Interviewer: The target is an IrrE N-terminal-like domain-containing protein from Pseudomonadota, with this sequence: MSQAKQLLERHWNGRLPVDPKAIAEKAGVRVIADGSLAVQGLSGMFDIEDGTPTIRYNPNEPRARQRFTIGHEIGHFVLDHGRAYRDPVANFSARSFNPVEAAANRFAACLLMPADAIEDAIKESSNPTVSGLAEAFGVSELAMKYRLINLGWLRG

The starting nanobody is: QVQLQESGGGLVQPGGSLRLSCAASGRTSSKYQMGWFRQAPGKGREFVASISLRIDYTDYTDSVKGRFTISRDNAKNTMYLQMNNLKPEDTATYYCARFRPDPGRPGGPIDSHWGQGTQVTVSS

In silico complex, binder last:
Amino acid sequence: MSQAKQLLERHWNGRLPVDPKAIAEKAGVRVIADGSLAVQGLSGMFDIEDGTPTIRYNPNEPRARQRFTIGHEIGHFVLDHGRAYRDPVANFSARSFNPVEAAANRFAACLLMPADAIEDAIKESSNPTVSGLAEAFGVSELAMKYRLINLGWLRG
Amino acid sequence: QVQLQESGGGLVQPGGSLRLSCAASGRTSSKYQMGWFRQAPGKGREFVASISLRIDYTDYTDSVKGRFTISRDNAKNTMYLQMNNLKPEDTATYYCARFRPDPGRPGGPIDSHWGQGTQVTVSS
């Protein structure tokens, strides 16, 4: 059972779109909008601040991006990536693959787009589309397309 | 048992149009795709177009984008390929296929079933 699924079982209210901020807060993690991240070229960060696990995110980004960023930082918390991941710009600035960041991205995808919820949404829709599913789950069309490919719904 | 019957192939001049049909029978699942593959003499079978049976999503190889349109009629269990502005390089045997995507191997199908093929010849 994935750690994203465990977190959803404990803290998710079952409603779409999945609210990653609410889930983080129920797990004991503060979530703070921090406009100064935009100046630093950062979308978000995770760190232990005065003994409290804390996620900061850039409120100037689109809502779907903010939601994915929060899920990504929950991934760092749950997967115990520690303080070494506080500066995601250093990890992304070279455009290199980073297994830690890839794991956090996979975690965010699983948290925000649960496989069972996707299957239910497809079954309940009279005409499911990538754009309609992306809207229902509060994610970008690209994120939903990759999720659907990874779950075996679409050819990639 | 899945059975696929292609029709609509033929001889056409460059710039012309053809509409291929693929009637499917047998069990199906919402995760299956249907699609068209083609094989020219002396070459391997190549992907042309696919359509999801449940999600409103289509995919095309680059050389046919804008000229070919794949569609389906779920009531008739039939998939269509409208081929416009045909070119000599489109000459091939066209195969209907039903398959599941393989998430571990992008572009690679699992559990594929094939029709017998229909010939499309584009000649001046």

Designer: All structures and binding effects here come from computed models of the complex, not from measurements.

Interviewer: What does S to T at position 50, in the binder's CDR2, do?

Designer: It is predicted to be severely damaging. S50 only grazes the target's R155, and with threonine no reliable complex emerges. There may be no room for an extra methyl group, though that light contact alone does not explain the loss.

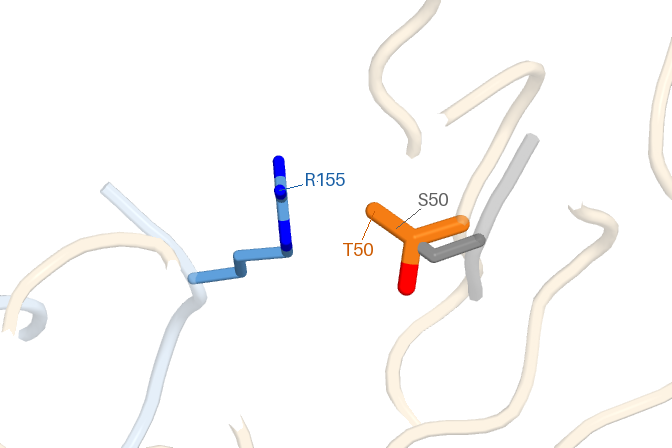
S to T at position 50 beside target R155, with the old side chain gray, the new one orange and target residues blue. In every panel, a dashed line is a polar contact in that particular model; a bond that most other predictions lack is treated as absent in the text.

Interviewer: And R to V at position 54, in the same loop?

Designer: That is predicted to be advantageous, and the mutant becomes the best design so far. R54 hydrogen-bonds to the target backbone at I122 and S125 and lies against I122 and P128. Valine instead rests on target W153, so a compact hydrophobic contact with that ring may be worth more than the bonds of a long, flexible arginine.

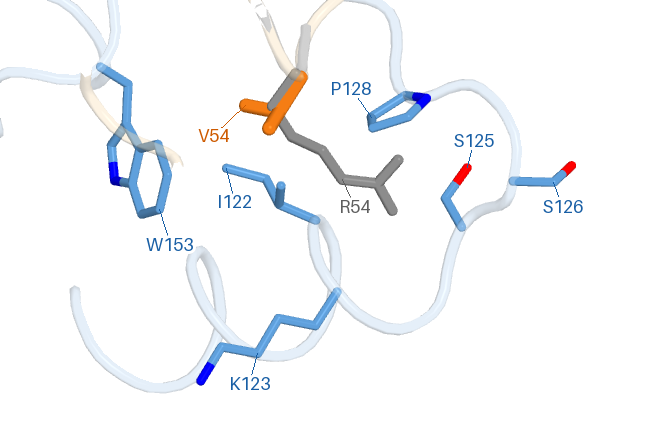
R to V at position 54, with target I122, S125, P128 and W153.

Interviewer: What about K to R at position 31, D to V at position 56 and P to R at position 101 together?

Designer: The combination is predicted to be highly damaging. In CDR1, K31 hydrogen-bonds to the backbone of target L151. In CDR2, D56 pairs its backbone with that of target P128, and in CDR3, P101 sits against target L154 and R155. The mutant cannot be placed convincingly, and no single substitution can be blamed.

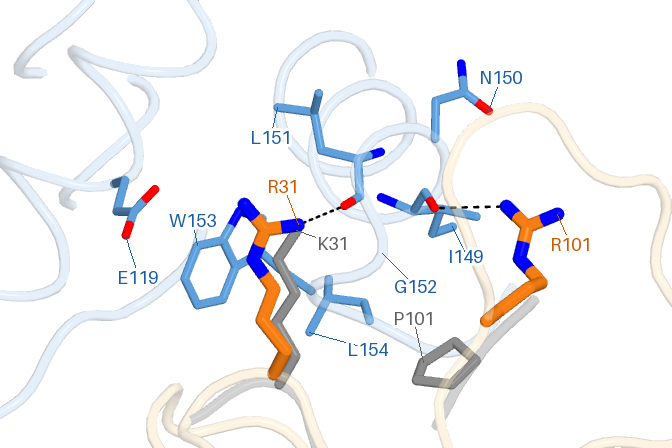
K to R at position 31 and P to R at position 101, with target E119 and I149 through L154.

Interviewer: How does Y to R at position 32, in CDR1, fare?

Designer: It is predicted to be damaging. Neither side chain holds a lasting contact with the target. The binder's I55 gains a contact with target P128, but that does not account for the decline.

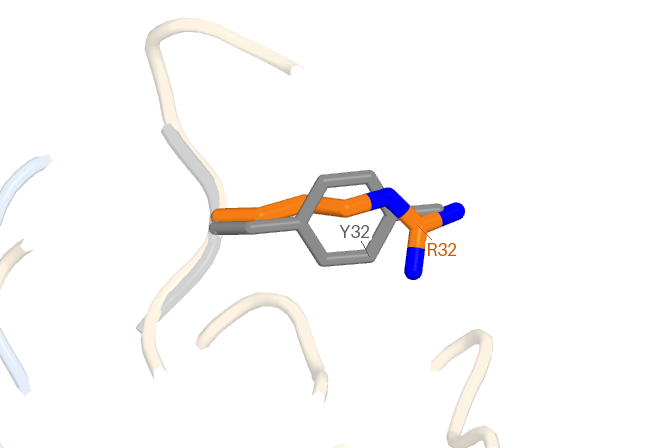
Y to R at position 32, with no target residue near enough to draw.

Interviewer: And Y to S at position 57, in CDR2?

Designer: The prediction is that it is damaging. The tyrosine lies against target V130, K145 and L154, whereas serine just brushes L154. The binder's D56 and P103 also lose their contacts with target T129 and N150, respectively. The ring probably covers a nonpolar surface that serine is too small to span.

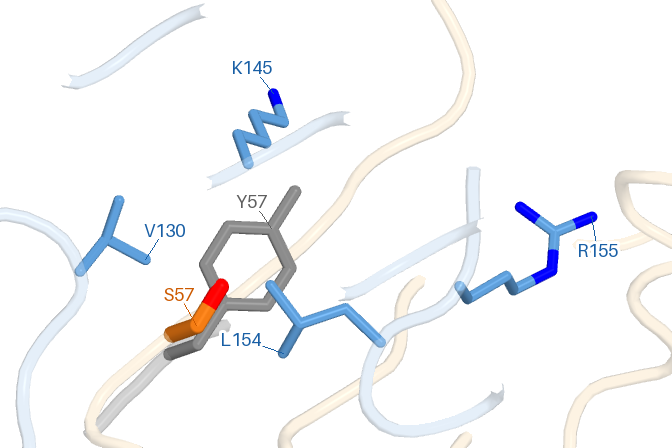
Y to S at position 57, with target V130, K145, L154 and R155.

Interviewer: What happens with I to L at position 55?

Designer: This CDR2 substitution is predicted to be severely damaging. I55 nestles among target I122, T129, L148, W153 and L154, and leucine yields no dependable binding arrangement. The two are alike in size and hydrophobicity, which suggests that this patch is sensitive to where the side chain branches.

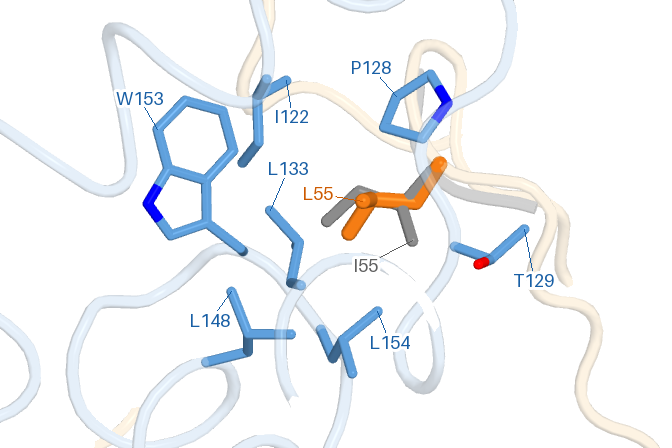
I to L at position 55, with target I122, T129, L148, W153 and L154.

Interviewer: Take Y to R at position 32, Q to M at position 33 and D to V at position 56.

Designer: Together they are predicted to be advantageous, and all three join V54 in the best design so far. R32 now hydrogen-bonds to the backbone of target G152 and leans on W153. M33 gives up glutamine's bond to the target W153 backbone for light contact with W153, L154 and R155. V56 keeps the backbone bond to target P128 and broadens its packing from T129 to N127 and P128 as well. Meanwhile, the binder's K31 lets go of target L151 and W153.

R32 alone is unfavorable, so its effect appears to depend on the other changes, and the credit belongs to the set.

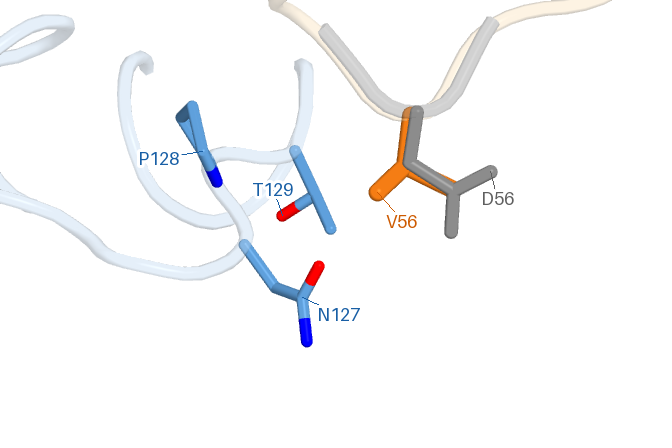
D to V at position 56, with target N127, P128 and T129.

Interviewer: What about P to R at position 103, in CDR3?

Designer: That mutant is predicted to be damaging. Proline rests against target N150, while arginine finds no stable partner. Losing that contact may be the cost, even though the binder's I55 picks up target P128.

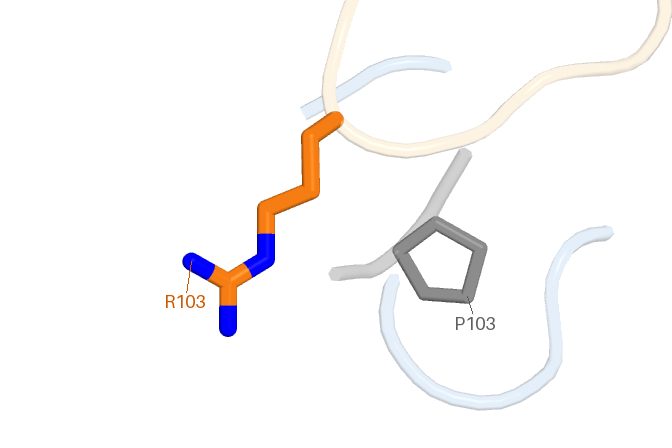
P to R at position 103, with the old binder laid onto the new pose and no target residue near enough to draw.

Interviewer: And P to F at position 109, further along CDR3?

Designer: It is predicted to be advantageous, so F109 enters the best design so far. Neither residue touches the target consistently, but other contacts shift. The binder's R32 adds a hydrogen bond to the target L151 backbone and packing against G152, and M33 settles onto target L154 as I55 leaves it. The benefit is presumably indirect, perhaps through the shape of the loop.

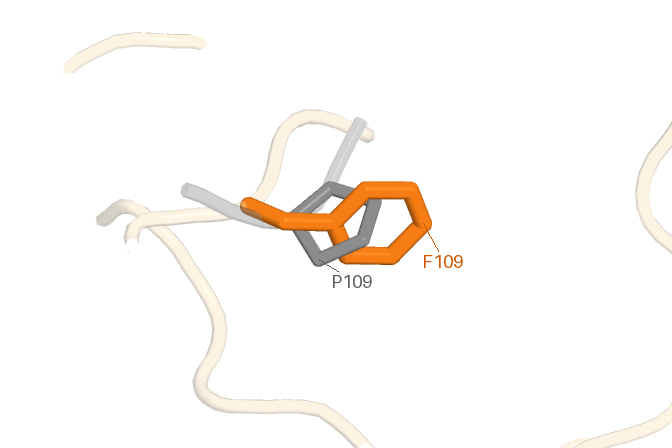
P to F at position 109, with no target residue near enough to draw.

Interviewer: How about R to Y at position 32, I to F at position 55 and P to N at position 103?

Designer: This set is predicted to be strongly damaging, with no trustworthy complex. It replaces the arginine bonded to target L151 and G152, the isoleucine against target I122, L148 and W153, and the proline against target N150 and G152. Phenylalanine may fit poorly where leucine also does, but its effect is not isolated.

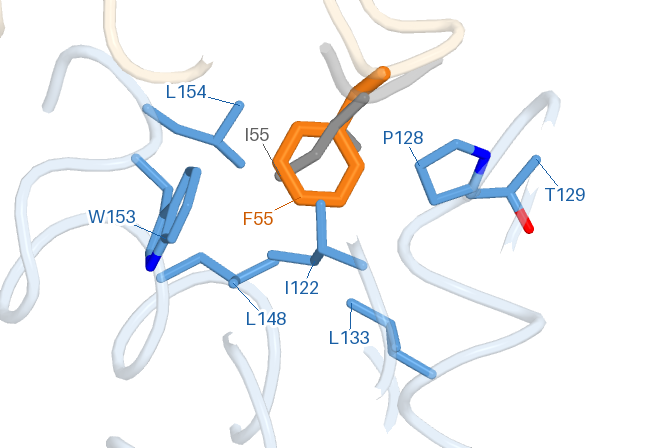
I to F at position 55, with target I122, L148, W153 and L154.

Interviewer: What does S to L at position 52, in CDR2, do?

Designer: Leucine there is predicted to be very damaging. S52 lightly touches target W153 and L154, and the mutant has no well-defined position on the target. A larger side chain plausibly crowds that loop.

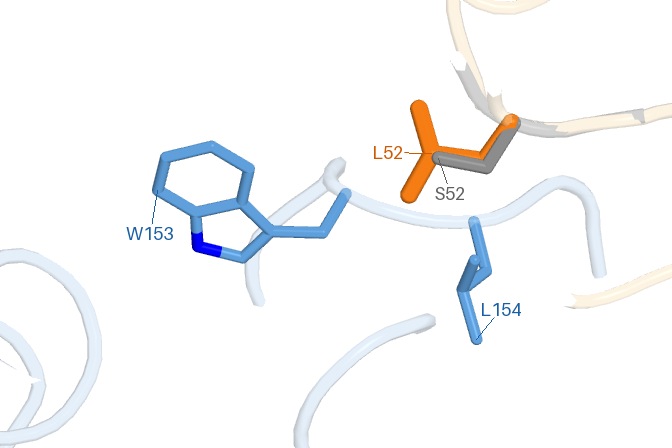
S to L at position 52, laid onto the earlier design's pose, with target W153 and L154.

Interviewer: And M to W at position 33, in CDR1?

Designer: It is predicted to be heavily damaging. Tryptophan lies against target L154 and R155 just as methionine does. However, the binder's R32 loses its bond to target G152, V56 its packing against target P128, and F99 its contact with target R155. The bulky ring seems to keep its own contacts at the expense of others.

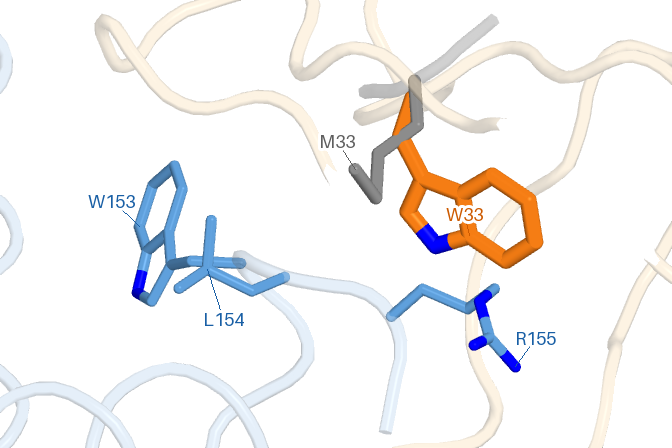
M to W at position 33, with target W153, L154 and R155.

Interviewer: Consider V to N at position 54, Y to T at position 57 and G to F at position 107.

Designer: Jointly they are predicted to be severely damaging. Beforehand, V54 meets target W153, Y57 covers target K145 and L154, and G107 in CDR3 skims target R155 and G156. Afterwards the model offers no credible complex. Lost nonpolar packing or added bulk could be responsible, and this mutant cannot separate them.

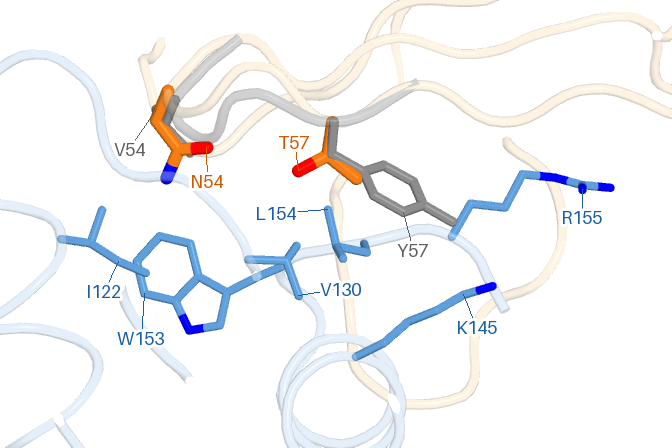
Y to T at position 57 and V to N at position 54, laid onto the earlier design's pose, with target K145, W153 and L154.

Interviewer: What about P to S at position 103?

Designer: It is predicted to be tolerated, with essentially no change, and P103 stays. Serine keeps the contact with target N150 but not G152, and the binder's M33 slips off target R155. Set beside the arginine result, this suggests that a small residue touching N150 is enough.

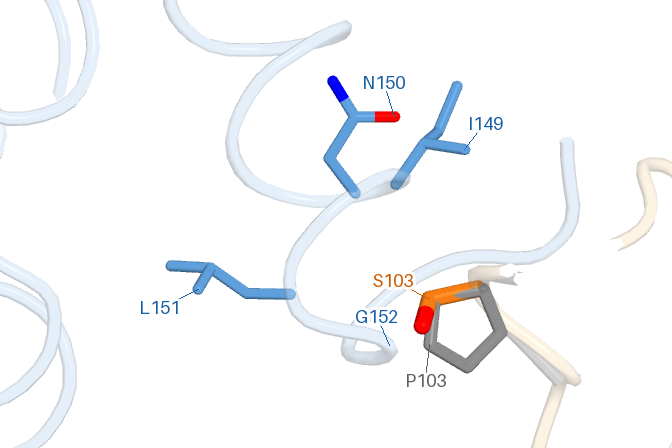
P to S at position 103, with target I149, N150, L151 and G152.

Interviewer: And S to V at position 52, V to L at position 54 and P to E at position 101?

Designer: That mutant is predicted to be highly damaging. The replaced residues all border the target's W153 to R155 stretch, and the new ones leave the binder without a reliable placement. Crowding at position 52 would fit the earlier leucine result, but any of the three could contribute.

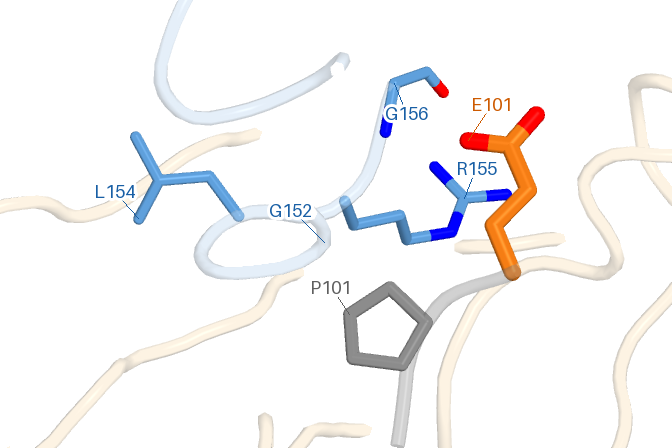
P to E at position 101, laid onto the earlier design's pose, with target G152, L154, R155 and G156.

Interviewer: Which design comes out best overall?

Designer: The one carrying R32, M33, V54, V56 and F109. It is predicted to bind far better than the start, with a confidently modelled interface. Its sequence is: QVQLQESGGGLVQPGGSLRLSCAASGRTSSKRMMGWFRQAPGKGREFVASISLVIVYTDYTDSVKGRFTISRDNAKNTMYLQMNNLKPEDTATYYCARFRPDPGRPGGFIDSHWGQGTQVTVSS

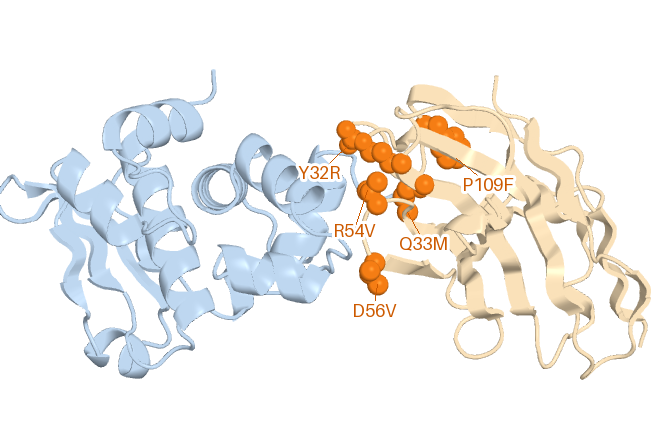
The final complex, with the target pale blue, the binder pale orange and side chains that differ from the start as orange spheres.

Interviewer: So what does this target want from a binder?

Designer: The predictions favor close, largely nonpolar packing around the target's L151 to R155 stretch. In CDR2, that means valine at 54 against target W153, isoleucine at 55 against I122, L148 and W153, and an aromatic ring at 57 over K145 and L154. The binder's V56 follows the target's N127 to T129 loop, held by a backbone hydrogen bond.

In CDR1, they favor arginine at 32 bonding to the target backbone, in combination with M33 and V56. The binder's M33, framework F47, F99 and P101 surround target R155. A small residue at 103 suits target N150, and phenylalanine at 109 appears to help without steady contact.

They disfavor larger side chains at binder positions 50 and 52, tryptophan at 33, serine at 57, arginine at 103, and even a change as conservative as leucine at 55.